# A nanobody against an antibiotic biosynthesis monooxygenase

The starting design is a nanobody that sits across a helix and a neighboring strand of its target, an antibiotic biosynthesis monooxygenase from Micromonospora. All structures and effects on binding here are computed, and none has been tested by experiment.

Target sequence: MLTLVAIVEFPTGAESDGQRYEDDVLALLGRHGGELERRLRSTAGRSEVHVIRFADRAGYESFLVDPQRAALRTALGEAAPTTRVIEVHEV

Starting nanobody: EVQLVESGGGVVQPGGSLRLSCVASRIISGRSSMAWYRQTPGNQRDWLATISRLGFTDYADSVKGRFTVSRDNAKNTVYLQMNSLRPEDTALYYCRDANQGYWGQGTLVTVSS

Structure prediction before any mutation:
């Protein structure tokens, strides 16, 4: 079991496009053994925090190289959000 | 308050069919991506199918060709048509809002002779 926190930042003016991109990317998690546990959006809508679990690291790695995920990001171009990922566990 | 309610589970013989429904409460309106999962005792939930917010579908290899996911956005309902059922399809079936992470309570499908 792998648990991740993704901190997503949208470029100024691209918040709606970035949020829709995240909608489409999150729908891909299931085929990689991933699940979205929590999705939080900052009050101004410029950031999101996602808590994601994968059954194993192999699933996470396959998600990172998913051709559909890559295509979605390419279509967004310079409007694509930046994401920082932190591996976490319960304390 | 948002809830997902599955229905349509039951007992069926091998080779039979069932149609599961997942109804969202009033608060989830419109076009979330929705998914179906199943779980057997002592195991993690297995992904089965996703229907995207735009209606595109994807299936796990284990069910491709036998199961069909569809949606009726006017009714806030997602369906799973299950054909050619096998004993190994016996499980608790869940729907999920893939964009928000919500789960339903599950509906039991039992395939036995």
């Amino acid at each position: 079991m792998l648990t991740l926190v993704a901190i997503v930042e949208f470029p100024t003016g691209a918040e709606s496009d970035g949020q829709r991109y995240e909608d489409d990317v999150l729908a891909l998690l299931g085929r990689h053994g991933g699940e979205l546990e929590r999705r939080l959006r900052s009050t101004a809508g410029r950031s999101e925090v996602h808590v994601i679990r994968f059954a194993d690291r192999a699933g996470y790695e396959s998600f990172l190289v998913d051709p559909q995920r890559a295509a979605l990001r390419t279509a967004l171009g310079e409007a694509a959000p930046t994401t920082r990922v932190i591996e976490v566990h319960e304390v | 308050e948002v809830q997902l309610v599955e229905s349509g589970g039951g007992v069926v013989q091998p080779g039979g069919s069932l149609r599961l429904s997942c109804v969202a409460s009033r608060i989830i309106s419109g076009r979330s991506s929705m998914a179906w999962y199943r779980q057997t005792p002592g195991n993690q939930r297995d992904w089965l199918a996703t229907i995207s917010r735009l209606g595109f579908t994807d299936y796990a290899d284990s069910v491709k060709g036998r199961f069909t996911v569809s949606r009726d956005n006017a009714k806030n309902t997602v369906y799973l048509q299950m054909n050619s059922l096998r004993p190994e399809d016996t499980a608790l079936y869940y729907c999920r809002d893939a964009n928000q992470g919500y789960w339903g309570q599950g509906t039991l499908v039992t395939v036995s002779s």

Numbering is sequential along each chain, with no antibody scheme. Residues belong to the binder unless marked as the target's.

Along the helix, Ser33 in CDR1 packs on target Ala27, and framework Trp47 covers target Gly30 and Arg31. In CDR2, Asp58 forms a salt bridge with target Arg31, and Arg53 forms one with target Asp24 while lying against the like-charged target Arg20. In CDR3, Arg96 hydrogen-bonds to the strand backbone at target Leu36, and Asn99 bridges target Asp23 and Arg39.

Each variant is built on, and compared with, the best design so far, called the baseline.

## CDR2 on the helix, CDR3 on the strand

Thr50 grazes target Ala27, Arg53 pairs with target Asp24, and Gly101 brushes target Leu36. Swap in T50Y, R53Y and G101A, and the binder is predicted to end up far weaker. The model cannot place it reliably. Losing the salt bridge may contribute, as may crowding from the tyrosines.

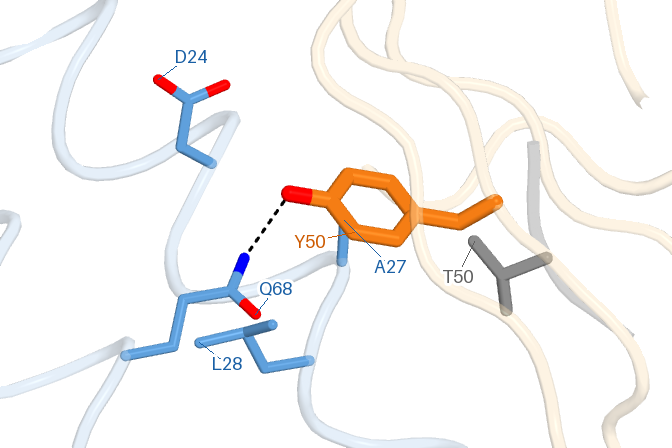
T50Y near target Asp24, Ala27 and Leu28, with the old side chain gray, the new one orange and target residues blue. Dashes in these pictures mark polar contacts in a single prediction; the discussion ignores those that don't recur across predictions.

The R96I, G101L variant changes the residue bonded to target Leu36's backbone and the glycine that skims Leu36. It shows greatly reduced predicted binding, with no dependable pose. Isoleucine's side chain cannot donate a hydrogen bond, which is one plausible cause.

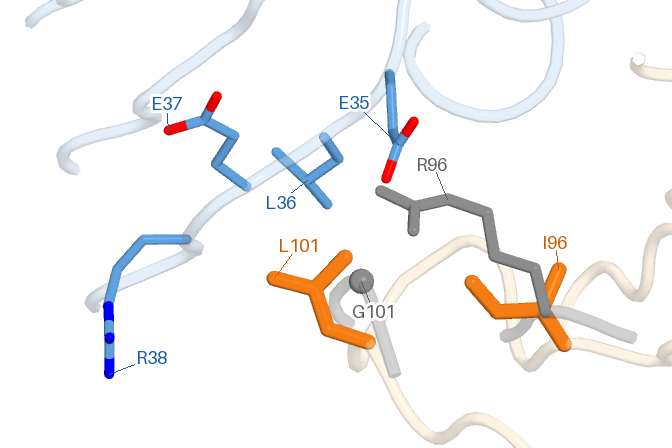
R96I and G101L beside target Glu35 through Arg38.

Next come T50L, L54Y and G101A, where Thr50 and Gly101 make only glancing contacts and Leu54 no lasting one. This binder is predicted to bind more strongly and becomes the baseline. Leu50 packs on target Ala27, Tyr54 packs against and hydrogen-bonds to target Asp24, and Ala101 rests on target Leu36, Glu37 and Arg38. Ala98 also meets target Ala27, and Trp103 hydrogen-bonds to target Glu35. Filling loose spots probably helps, though the mutations share the credit.

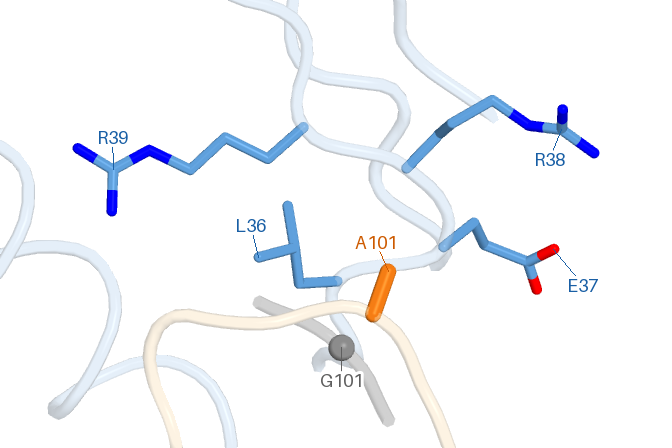
G101A against target Leu36 through Arg39.

## CDR3 near target Asp23 and Ala27

Ser33 now just reaches target Ala27, Tyr54 bonds to target Asp24, and Asn99 packs on target Asp23 and bonds to its backbone. In the model, S33G, Y54W and N99T together seem unfavorable to binding. Trp54 packs on target Asp24 and Leu72, and Thr99 on target Asp23, but neither keeps the old hydrogen bond. Ala101 also leaves target Arg38. These losses may outweigh a new salt bridge from Arg96 to target Glu35.

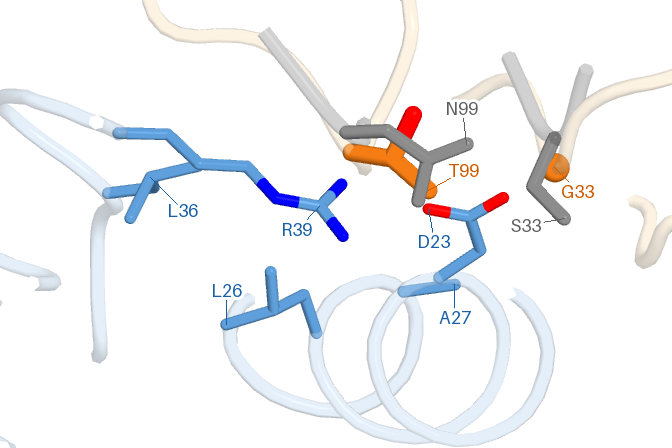
S33G and N99T near target Asp23, Ala27 and Arg39.

Ala98 lies on target Ala27, and Asn99 on target Asp23. With A98V and N99T swapped in, the prediction is a stronger binder, and both mutations carry forward. Val98 reaches target Leu26 as well as Ala27, while Thr99 packs on target Asp23 and makes a backbone hydrogen bond with target Arg39. Valine plausibly suits this small nonpolar patch. Since N99T also appears in the previous variant, its own effect is unclear.

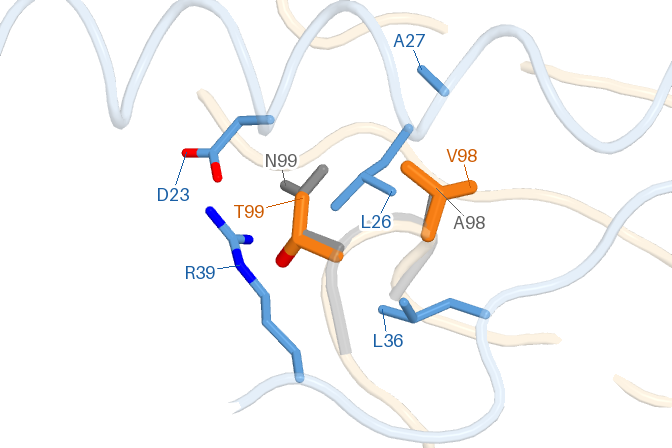
A98V and N99T with target Asp23, Leu26, Ala27 and Arg39.

The Y54R, R96H, V98Q variant alters the contacts with target Asp24, the Leu36 backbone and the Leu26–Ala27 patch, respectively. Its computed binding is sharply reduced. Arg54 forms a salt bridge with target Asp24, His96 keeps the backbone bond, and Gln98 bonds to target Ala27's backbone. Polar contacts like these may not repay the packing lost at positions 54 and 98 and between Ala101 and target Glu37.

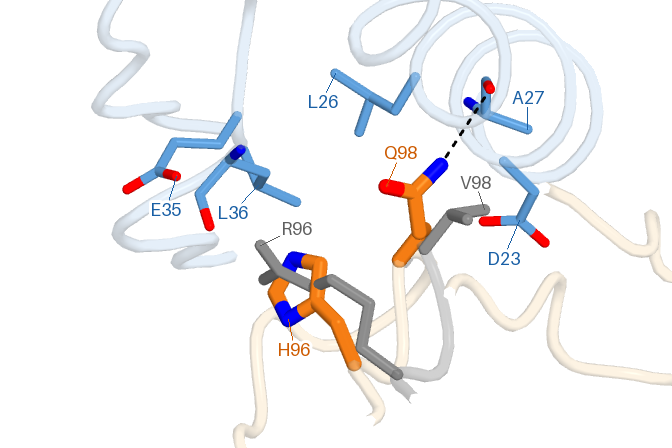
R96H and V98Q near target Leu26, Ala27 and Leu36.

Consider L50T, T99N and Q100R. Leu50 now only skims target Ala27, Thr99 spans target Asp23 and Arg39, and Gln100 grazes target Leu36. This binder is expected to bind more weakly than the baseline. Asn99 regains its bond to target Asp23's backbone but lacks the one to Arg39, a possibly poor trade. Thr50 and Arg100 remain marginal.

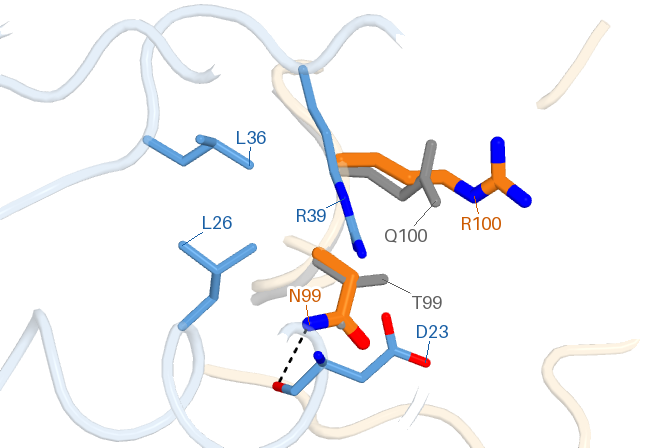
T99N and Q100R near target Asp23, Leu36 and Arg39.

## CDR1 and the neighboring loops

S33K, Y54H and R96Y replace a light touch on target Ala27 and the hydrogen bonds to target Asp24 and Leu36. Modeling suggests that the combination is very unfavorable to binding. No convincing pose emerges, so contacts cannot explain the result, though lysine and tyrosine may fit these sites poorly.

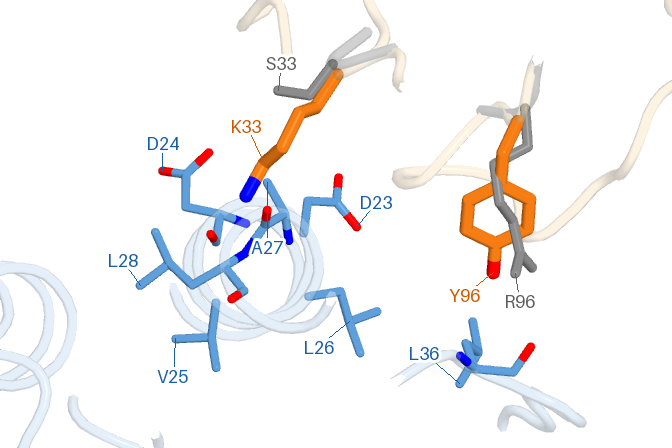
S33K and R96Y, superimposed on the baseline's pose, near target Asp23 through Leu28 and Leu36.

Ser33 is at the fringe of target Ala27, Tyr54 sits on target Asp24, and Ala101 on target Glu37 and Arg38. Put in S33R, Y54D and A101W, and the binder comes out much weaker in the prediction. Its placement is uncertain. Asp54 could repel target Asp24, and tryptophan may not fit where alanine does.

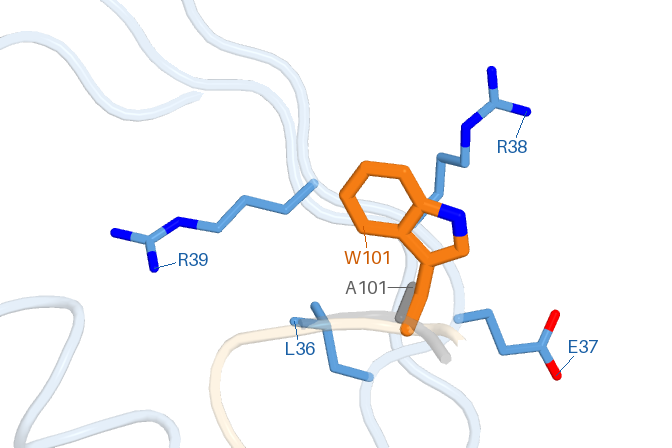
A101W beside target Leu36 through Arg39.

The R53W, V98M variant changes the salt-bridge partner of target Asp24 and the residue covering target Leu26 and Ala27. It shows a steep fall in modeled binding. Met98 keeps that packing and Trp53 hydrogen-bonds to target Asp24, but the charge pair is gone. Tyr54 loses its hydrogen bond, and the binder's Arg31 approaches target Arg20. A poorer charge match is a likely contributor.

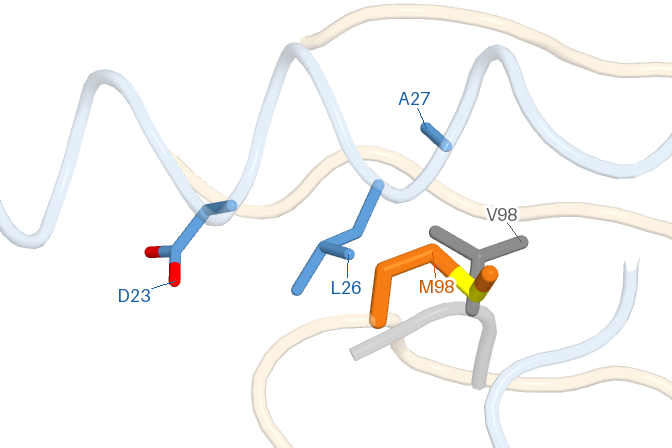
V98M with target Asp23, Leu26 and Ala27.

Now take S33T, R96L and A101I, at residues that respectively graze target Ala27, bond to target Leu36, and pack on target Glu37 and Arg38. This binder is predicted to bind far more weakly than the baseline. The model finds no trustworthy arrangement. Leucine cannot supply arginine's hydrogen bond, and isoleucine may crowd the strand.

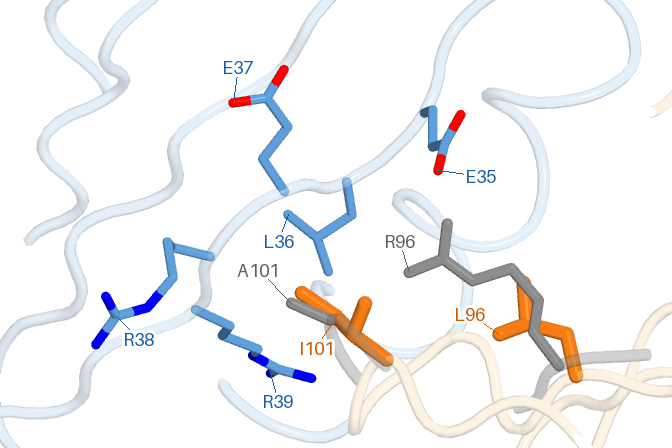
R96L and A101I along target Glu35 through Arg39.

## CDR2 around target Asp24

Leu50 brushes target Ala27, Tyr54 bonds to target Asp24, and Thr57 has no regular partner. L50T, Y54L and T57L together seem inconsequential for predicted binding, and the baseline stays. Leu54 still packs on target Asp24, while Thr50 and Leu57 add little, so tyrosine's hydrogen bond looks dispensable. Positions 50 and 54 are back to their starting residues, which suggests that G101A mattered in the earlier gain, although T57L clouds the comparison.

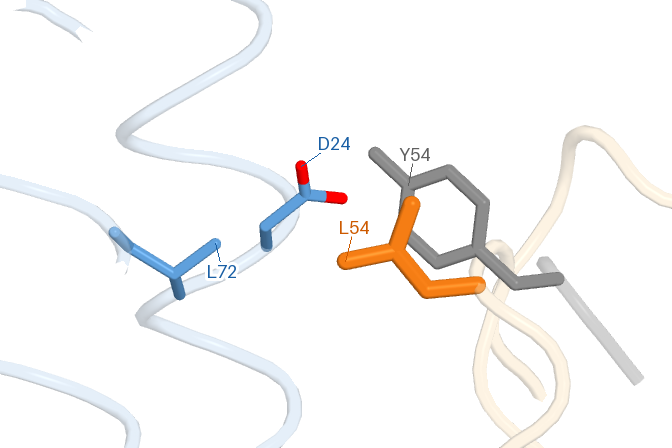
Y54L near target Asp24 and Leu72.

Arg53 and Tyr54 both engage target Asp24, with Arg53 also close to target Arg20. Swap in R53D and Y54V, and the model gives a weaker binder. Asp53 forms a salt bridge with target Arg20, while Val54 makes no steady contact. Turning that repulsion into attraction apparently does not make up for releasing target Asp24.

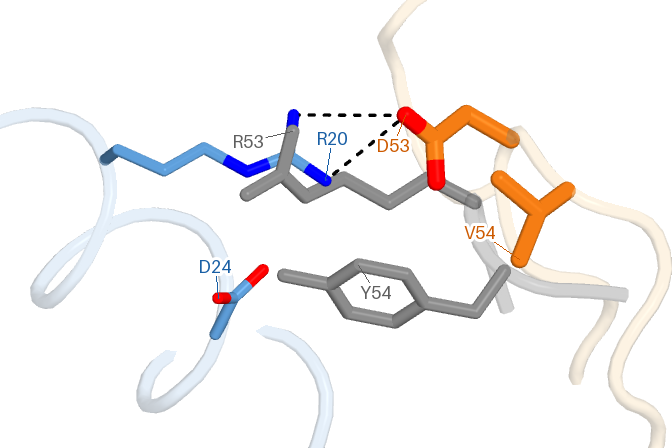
R53D and Y54V with target Arg20 and Asp24.

The R53P, Y54R variant changes the same pair of contacts with target Asp24. It shows much lower predicted binding. Neither new residue holds on to the target, so an arginine next door does not stand in for Arg53 here. Proline may also distort the loop.

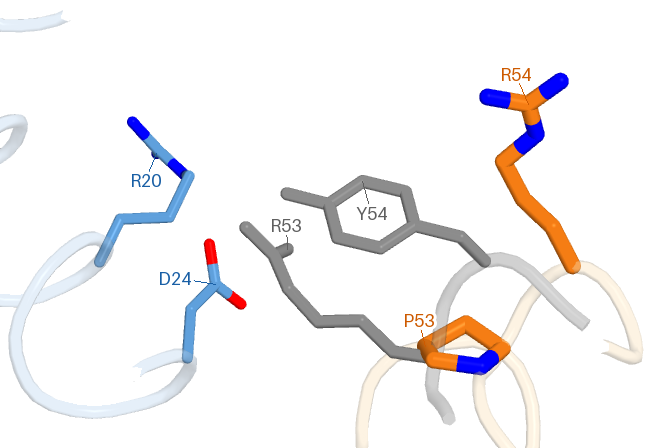
R53P and Y54R near target Arg20 and Asp24.

L50M and R53F change a faint contact with target Ala27 and the salt bridge to target Asp24. This binder is computed to bind far more weakly than the baseline. Met50 packs on target Ala27, but Phe53 finds no stable partner and Tyr54 comes off target Asp24. Arg53 may therefore help position its neighbor.

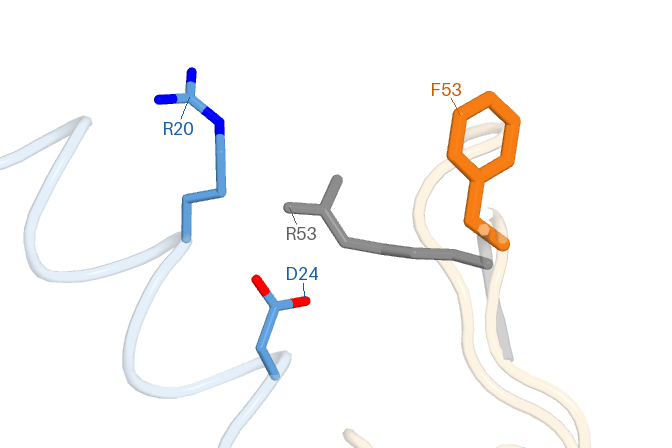
R53F near target Arg20 and Asp24.

## The strand edge at target Leu36

Leu50 skims target Ala27, and Arg96 bonds to target Leu36's backbone. It seems from the model that L50M with R96I is strongly unfavorable to binding. Met50 remains peripheral and Ile96 loses steady contact, although Tyr37 gains a bond to target Gly34's backbone. Losing Arg96 is the likelier cause, since every variant that replaces it fares far worse, even when histidine preserves the hydrogen bond.

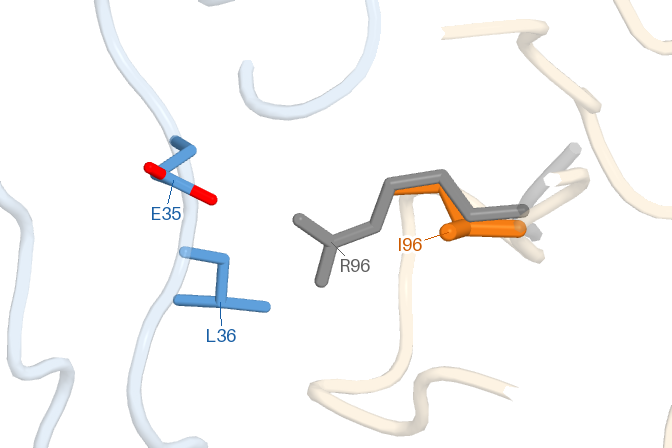
R96I beside target Glu35 and Leu36.

## The whole interface

The best design carries T50L, L54Y, A98V, N99T and G101A. It is predicted to bind far better than the start, with a confidently modeled interface.

Final nanobody: EVQLVESGGGVVQPGGSLRLSCVASRIISGRSSMAWYRQTPGNQRDWLALISRYGFTDYADSVKGRFTVSRDNAKNTVYLQMNSLRPEDTALYYCRDVTQAYWGQGTLVTVSS

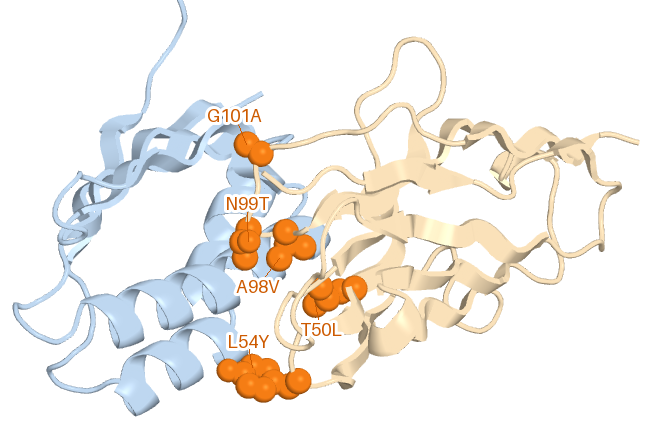
The final complex, with the target pale blue, the binder pale orange and the side chains that differ from the start as orange spheres.

The predictions favor keeping Arg53 paired with target Asp24 and Arg96 reaching target Leu36's backbone, although neither is mutated alone. Around them, they favor compact side chains: valine at 98 on target Leu26 and Ala27, threonine at 99 between target Asp23 and Arg39, and alanine at 101 on target Glu37 and Arg38. Position 54 accepts tyrosine or leucine packed against target Asp24, and position 50 appears to contribute little.

The framework and Asp58 complete the interface, though no variant changes them. Trp47 covers target Gly30 and Arg31, Asp58 pairs with target Arg31, and Arg45 and Trp103 meet target Glu35.

On the same predicted evidence, drawn entirely from combined mutations, it is best to avoid replacing Arg53 or Arg96, putting bulky residues at 101, long charged ones at 33 or charges at 54, and trading the nonpolar packing at 98 for a polar contact.